A binder at this site must cover exposed hydrophobic side chains on β-strands while accommodating the charged and polar groups of neighbouring loops, which are costly to strip of water unless they find new partners. The target is a proteinase inhibitor I42 chagasin domain-containing protein from Phnomibacter, possibly a single domain of it, and the binder is a nanobody.

Target sequence: MRITLHIGESKTILLQKEAVGGYNWQLQNPDEESLQISTSILPAKSKVIGAGAVLEVKITATKKGTFLLLATYCRSWEKQAAKVQQYEVVVL

Starting nanobody: QVQLVESGGGLVQAGGSLRLSCAASGSISRYDILGWYRQAPGKQRELVAAIINGDLTAYADSVKGRFTLSRDNAKNTVYLQMNSLKPEDTAVYYCNVYGSREYWGQGTQVTVSS

Here is the predicted structure of the unmutated complex.
Amino acid sequence: MRITLHIGESKTILLQKEAVGGYNWQLQNPDEESLQISTSILPAKSKVIGAGAVLEVKITATKKGTFLLLATYCRSWEKQAAKVQQYEVVVL
Amino acid sequence: QVQLVESGGGLVQAGGSLRLSCAASGSISRYDILGWYRQAPGKQRELVAAIINGDLTAYADSVKGRFTLSRDNAKNTVYLQMNSLKPEDTAVYYCNVYGSREYWGQGTQVTVSS
């Protein structure tokens, strides 16, 4: 997925988290001086029993370039992610 | 500064195997993310596999169980072992490393005939 930002702009993405299984999303920020990543947990608005939460990820661009942001969905003891989401962040 | 050179692409029958290599001109252990991407005609470039922070592997769902990512730090080389190849795996495969800067190889063509 490609995100285009100007310096100083932000984009918010939403990642669904299951309530069970010990899985969590982790953000892999390859350049903390160029991208600022903040996360917060939002309760799921679904009334389905066992519905998880939503991880809100705010990406703020501070330096021009192209950056690969990866989000991995894994248990803390596992060496292979169950899911991966890739974001190509292009900062103009 | 690093240069990346992919090799090992080619034509293979469905069900076959290929091993892609990505040779780096310098140390690959300094990069946070080492990966393989592919782009088929008329499609966006997509992640195939990555090693993240030296030990966490991630695979696209379409390749899980068939492809294996590995590396040899002594040779500064990243490998993609591709088994049980399908026609939909046909693409140009690109090596990528990322840390403070992103670097791409030139790509290697993989063609899987039915």
């Amino acid at each position: 997925m490609r995100i285009t930002l100007h310096i100083g702009e932000s984009k918010t993405i939403l990642l669904q988290k299951e309530a069970v299984g010990g899985y969590n999303w982790q953000l892999q920020n390859p350049d903390e001086e160029s991208l600022q990543i903040s996360t917060s947990i939002l309760p799921a608005k679904s009334k389905v029993i066992g519905a998880g939460a939503v991880l809100e990820v705010k990406i703020t661009a501070t330096k021009k370039g192209t950056f690969l942001l990866l989000a991995t969905y894994c248990r803390s003891w596992e060496k292979q992610a169950a899911k991966v989401q890739q974001y190509e962040v292009v900062v103009l | 500064q690093v240069q990346l050179v992919e090799s090992g692409g080619g034509l293979v029958q469905a069900g076959g195997s290929l091993r892609l290599s990505c040779a780096a001109s310098g140390s690959i252990s300094r990069y946070d993310i080492l990966g393989w991407y592919r782009q088929a005609p008329g499609k966006q470039r997509e992640l195939v596999a990555a090693i993240i922070n030296g030990d966490l592997t991630a695979y696209a769902d379409s390749v899980k169980g068939r492809f294996t990512l590995s590396r040899d730090n002594a040779k500064n080389t990243v490998y993609l072992q591709m088994n049980s190849l399908k026609p939909e795996d046909t693409a140009v495969y690109y090596c990528n490393v990322y840390g403070s800067r992103e670097y791409w190889g030139q790509g290697t063509q993989v063609t899987v005939s039915s």

Every structure and every effect on binding described here comes from computation, not experiment. Residues are numbered sequentially along each chain, without an antibody numbering scheme. Each variant mutates the reference, meaning the best design so far.

## Ile33 to glycine

Is I33G predicted to be favourable or unfavourable for binding? Strongly favourable. Ile33 in CDR1 rests against target Leu70, whereas glycine makes no lasting contact. Binder Leu47 now meets Leu70, Arg45 replaces Tyr98 against target Leu68, and Ser100 pairs its backbone with target Glu32. Removing bulk may let the nanobody settle differently. This variant becomes the reference.

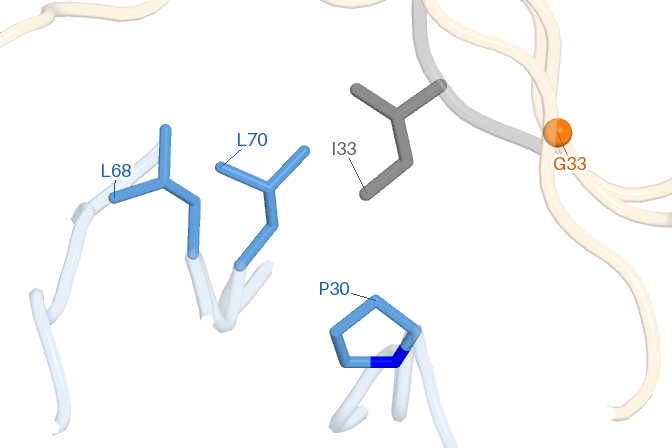
I33G near target Pro30, Leu68 and Leu70, with the old side chain gray, the new one orange and target residues blue. The close-ups each come from a single predicted structure, whose polar contacts are dashed; the text follows the consensus of the predictions, so the two can differ.

## Arg101 to tyrosine

Could R101Y weaken the interaction? Yes, weaker binding is predicted. Arg101 in CDR3 only grazes target Pro30 and Asp31, while tyrosine hydrogen-bonds to target Glu33. That bond may not repay the loss of a positive charge beside an acidic loop.

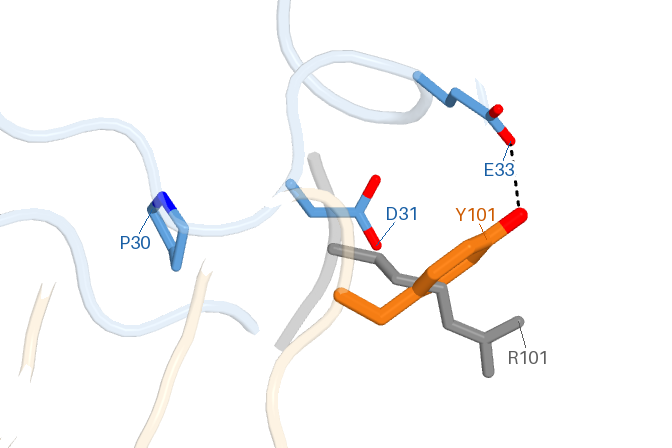
R101Y with target Pro30, Asp31 and Glu33.

## Leu56 to asparagine

Might L56N be expected to bind more poorly? Yes, far more poorly. Leu56 in CDR2 nestles among target Thr72, Cys74, Lys79, Gln80 and Ala81. With asparagine, the complex cannot be modelled reliably. A small polar amide is probably a poor filler for this niche.

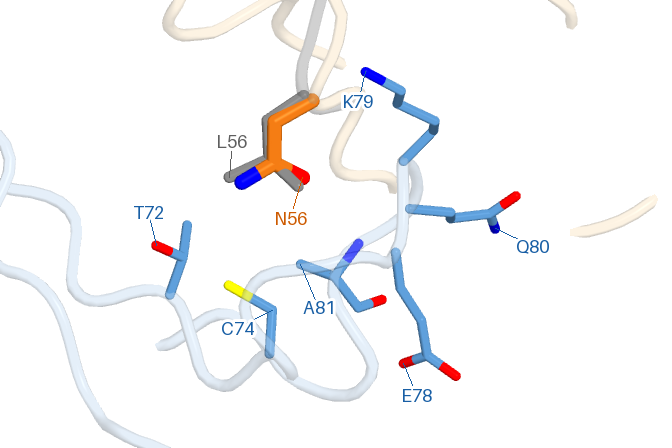
L56N laid onto the earlier pose, with target Thr72, Cys74, Glu78, Lys79, Gln80 and Ala81.

## Ile52 to serine

Is the I52S variant a stronger or weaker binder than the reference? Much weaker, by prediction. Ile52 in CDR2 lies against target Gln28, and serine leaves no dependable binding arrangement. Although glutamine is polar, nonpolar bulk seems useful here, either covering it or supporting CDR2.

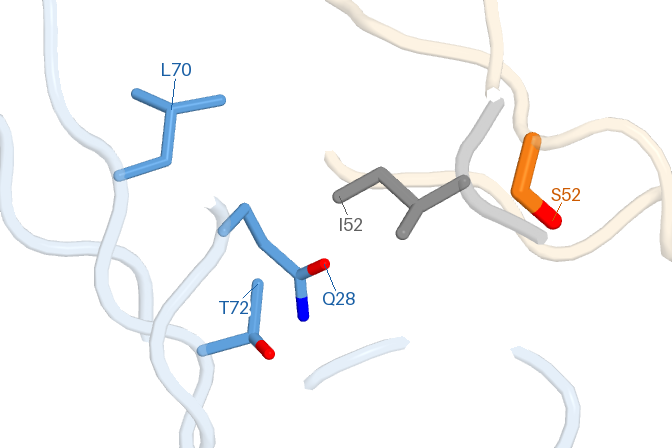
I52S laid onto the earlier pose, with target Gln28, Leu70 and Thr72.

## Glu102 to glycine

Does E102G come out better, worse or tied in predicted binding? Worse. Glu102 in CDR3 touches target Pro30 and shares a backbone hydrogen bond with it. Glycine bonds to the backbone of target Thr66 instead, and despite new contacts elsewhere, binder Arg45 and Ser100 lose their partners. Added flexibility may let the loop slip.

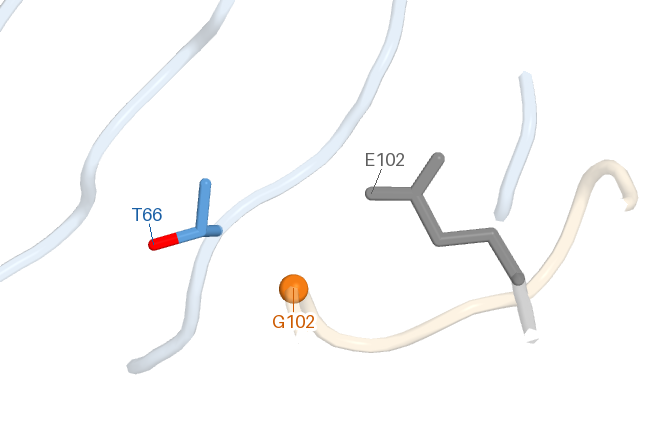
E102G near target Thr66, with the old binder laid onto the new pose.

## Tyr59 to arginine

Does Y59R undermine what the reference does well? Yes, it is predicted to do so severely. Tyr59 in CDR2 leans on target Gln80, and the arginine variant has no trustworthy pose. A flexible, charged chain may be unable to replace the flat ring.

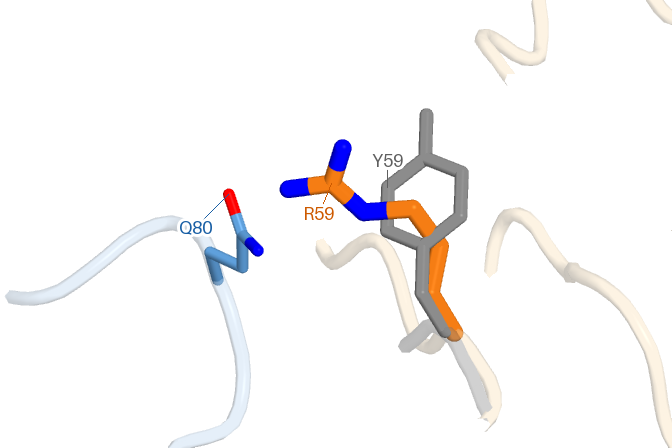
Y59R laid onto the earlier pose, with target Gln80.

## Glu102 to threonine

Should E102T be favourable or unfavourable for binding? Favourable, according to the prediction. Threonine keeps glutamate's backbone pairing with target Pro30 and adds a hydrogen bond to that residue's backbone. Binder Tyr98 gains contact with target Gln28, although binder Asp32 nears the like-charged target Glu32. Threonine may help by shedding negative charge while restraining the loop as glycine cannot. This variant is the new reference.

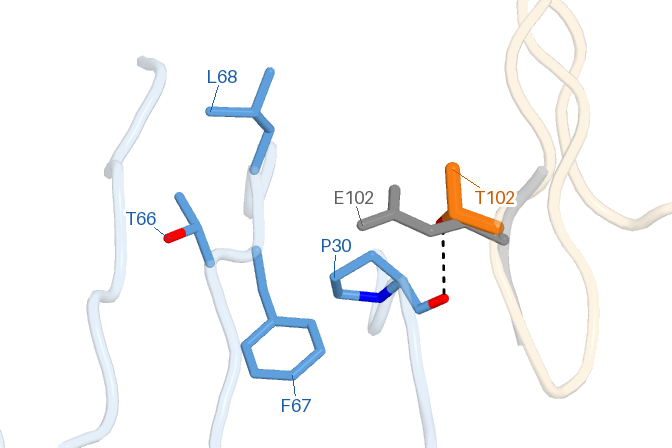
E102T with target Pro30, Thr66, Phe67 and Leu68.

## Ala50 to glycine

Could A50G weaken the interaction? Yes, the model suggests it does. Ala50 in CDR2 just brushes target Leu70, and glycine loses that touch. Binder Asn53 gains a hydrogen bond to target Gln28, but Thr102 loses its backbone pairing with target Pro30. The methyl group may help position the nanobody.

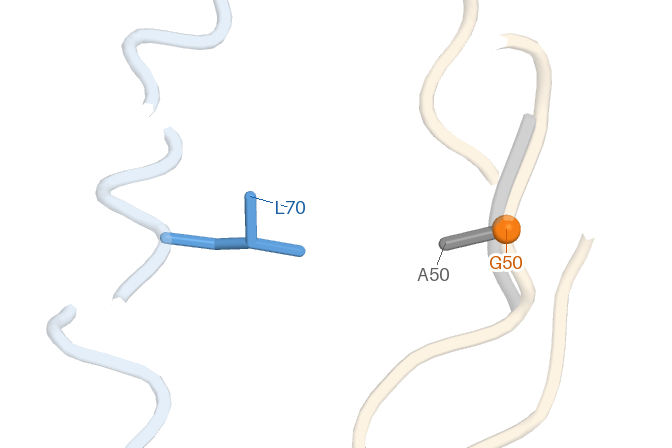
A50G with target Leu70.

## Tyr98 to asparagine

Might Y98N be expected to bind more poorly? No, it should bind better. At this CDR3 position, asparagine keeps tyrosine's hydrogen bond to target Gln28 and contact with Pro30. Binder Thr102 gives up its bonds to Pro30, but Gly99 now pairs with the backbone of target Pro30, Asp31 and Glu32. The smaller residue plausibly lets the loops draw together, and this variant becomes the reference.

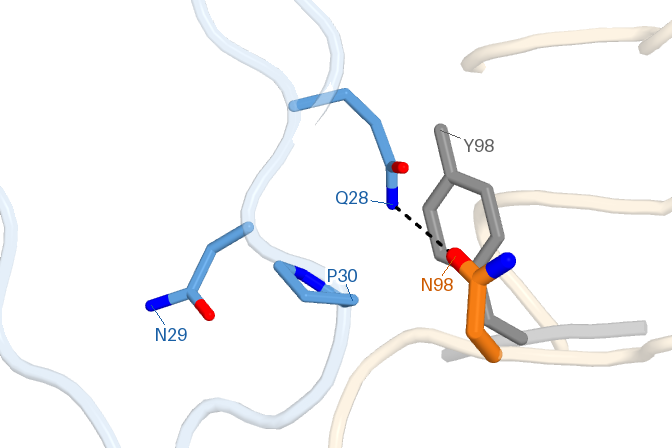
Y98N with target Gln28, Asn29 and Pro30.

## Asn98 to histidine

Is N98H predicted to bind more strongly or more weakly than the reference? More weakly. Histidine still touches target Pro30 but hydrogen-bonds to the backbone of Asn29 in place of Gln28. Other contacts form, yet binder Gly99 loses its bond to Pro30 and Lys64 its bond to target Ala82. Like tyrosine, this ring may hinder close backbone pairing.

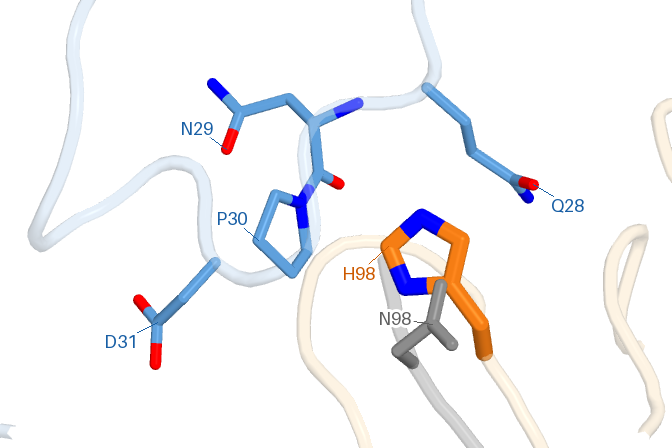
N98H with target Gln28, Asn29, Pro30 and Asp31.

## Tyr59 to glutamine

Is predicted binding better, worse or tied with Y59Q? Far worse. Where tyrosine lies against target Gln80, glutamine only skims it and Val84. Contacts shift elsewhere, with binder Arg45 leaving target Leu68 and Leu47 leaving Leu70. Together with the arginine result, this suggests that the ring helps seat the nanobody.

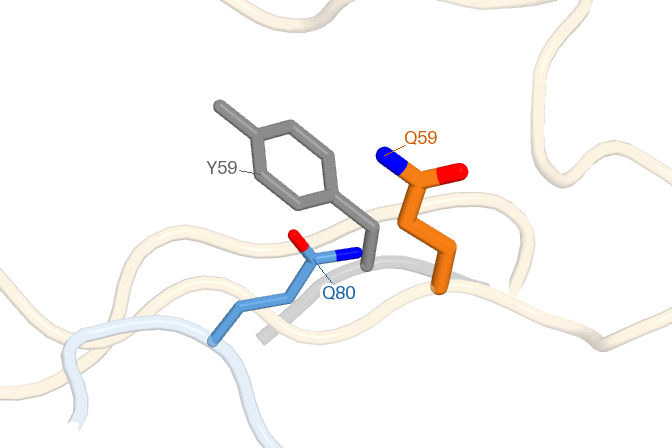
Y59Q with target Gln80.

## Gly99 to proline

Does G99P undermine the reference's modelled binding? Yes, greatly. Gly99 in CDR3 pairs with the backbone of target Pro30, Asp31 and Glu32, whereas proline merely grazes Pro30 and Asp31. Binder Arg45 and Leu47 also come away from the target leucines. Proline's rigid ring and missing amide hydrogen probably prevent the pairing.

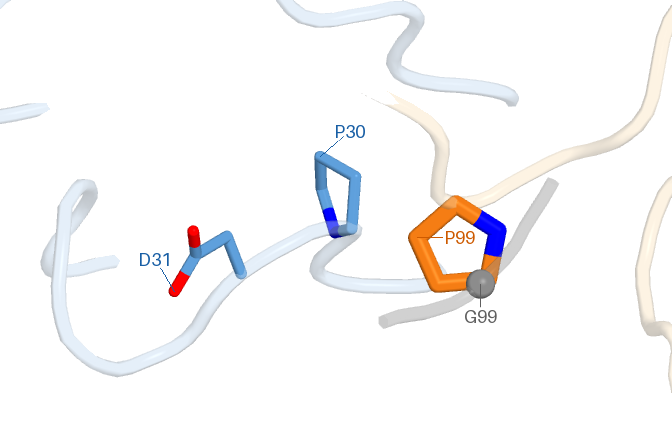
G99P near target Pro30 and Asp31, with the old binder laid onto the new pose.

## Gly99 to tyrosine

Is G99Y favourable or unfavourable for predicted binding? Very unfavourable. Tyrosine hardly reaches target Pro30, and glycine's backbone bonds vanish. Binder Ile52 and Thr102 take over from Leu47 and Arg45 on the target leucines. Since tyrosine retains an amide hydrogen, bulk or backbone geometry is the likelier obstacle.

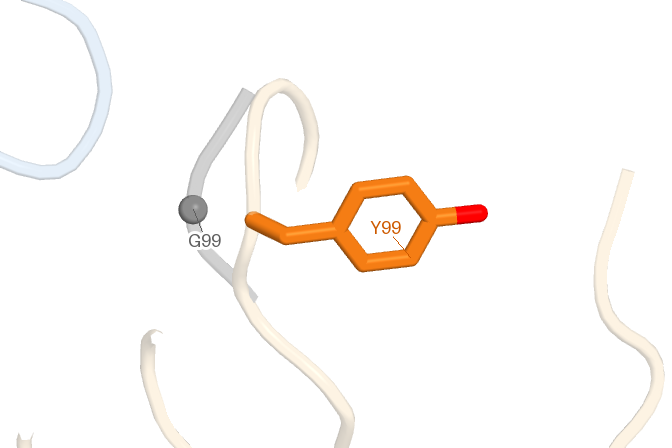
G99Y with the old binder laid onto the new pose and no target residue close enough to draw.

## Gly99 to phenylalanine

Could G99F weaken the interaction? Yes, a large loss is predicted. Phenylalanine finds target Leu70, and binder Arg101 meets target Phe67, but glycine's backbone bonds disappear, along with binder Arg45's hold on target Leu68 and Gln86. New hydrophobic contact apparently cannot replace the close approach that glycine allows.

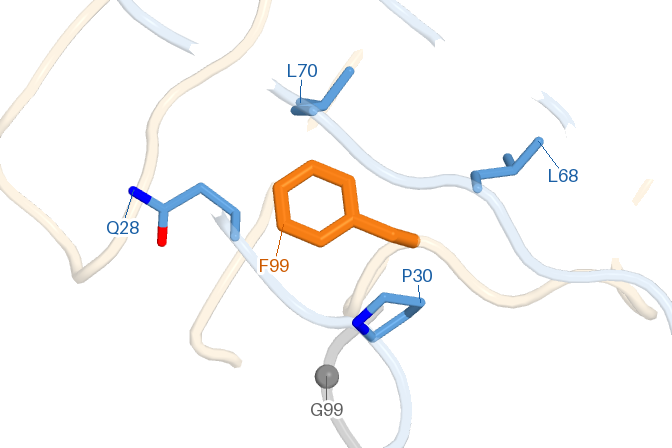
G99F near target Gln28, Pro30, Leu68 and Leu70, with the old binder laid onto the new pose.

## Ala58 to histidine

Might A58H be expected to bind more poorly? Yes, much more poorly. Ala58 in CDR2 sits against target Val84, and no convincing complex emerges with histidine. The ring is probably too large for a space that suits a methyl group.

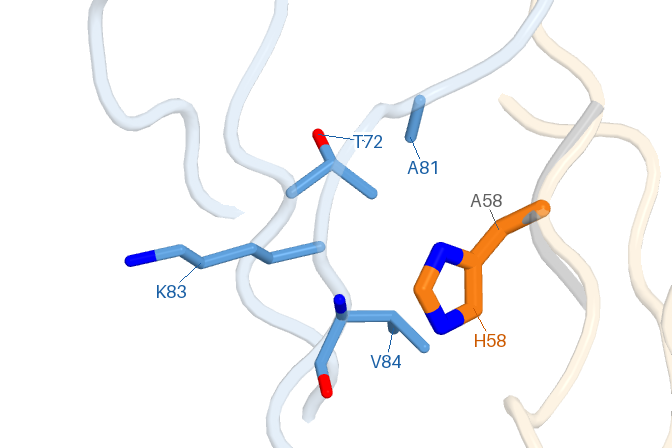
A58H laid onto the earlier pose, with target Thr72, Ala81, Lys83 and Val84.

## Leu56 to histidine

Is L56H a stronger or weaker binder than the reference? Weaker, by prediction. Histidine keeps leucine's contacts with target Cys74 and Lys79 and hydrogen-bonds to the backbone of Arg75 and Glu78, but leaves Thr72, Gln80 and Ala81. Binder Thr57 loses a bond to target Lys79, and Gly99 its bond to Asp31. As with asparagine, polarity seems a poor trade for leucine's fit.

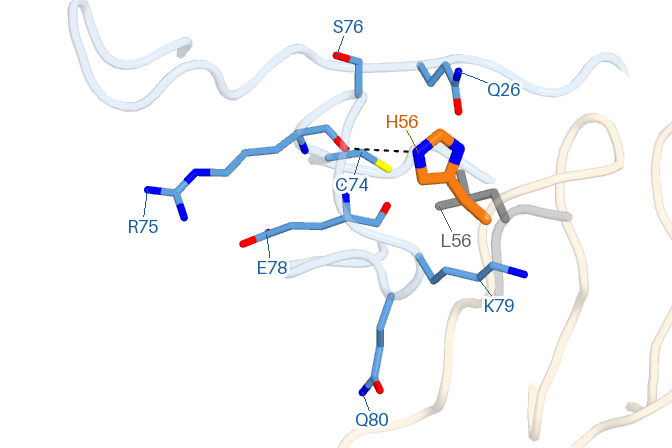
L56H with target Gln26, Cys74, Arg75, Ser76, Glu78, Lys79 and Gln80.

## What this target asks of a binder

The best design carries I33G, E102T and Y98N, and is predicted to bind far better than the starting nanobody, with a confidently modelled interface.

Final nanobody: QVQLVESGGGLVQAGGSLRLSCAASGSISRYDGLGWYRQAPGKQRELVAAIINGDLTAYADSVKGRFTLSRDNAKNTVYLQMNSLKPEDTAVYYCNVNGSRTYWGQGTQVTVSS

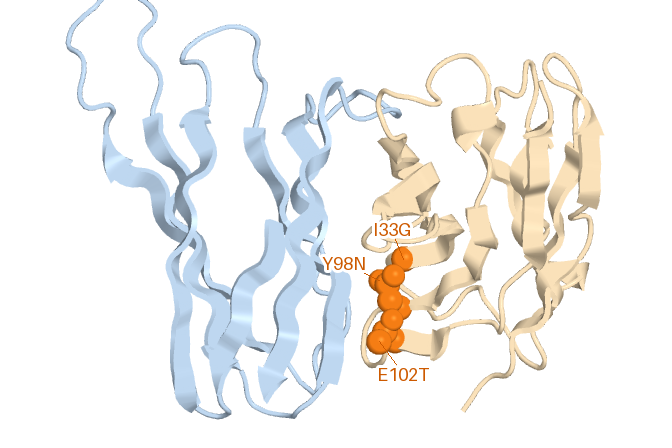
The final complex, with the target pale blue, the binder pale orange and side chains that differ from the start as orange spheres.

In CDR2, the predictions favor nonpolar Ile52 against target Gln28, Leu56 in the niche by Cys74, small Ala58 against Val84 and aromatic Tyr59 against Gln80, with Ala50 retained. Binder Thr57 adds backbone bonds to target Lys79 and Ala81. Framework residues Tyr37, Arg45, Leu47 and Trp104 cover the target's Leu68, Leu70 and Val84 patch, an arrangement that glycine at binder position 33 seems to assist.

In CDR3, they favor close backbone pairing with the target loop from Pro30 to Glu33. That calls for compact, polar Asn98, Gly99 with no side chain, Ser100's backbone, neutral Thr102 and positive Arg101, which forms a salt bridge with target Glu33 in the final model.

The changes to avoid are rings at binder positions 58, 98 and 99, polar replacements at 52 and 56, flexible polar chains at 59, loss of charge at 101, and glycine at 50 or 102. A new hydrogen bond or hydrophobic contact is no guarantee of better predicted binding when it displaces existing ones.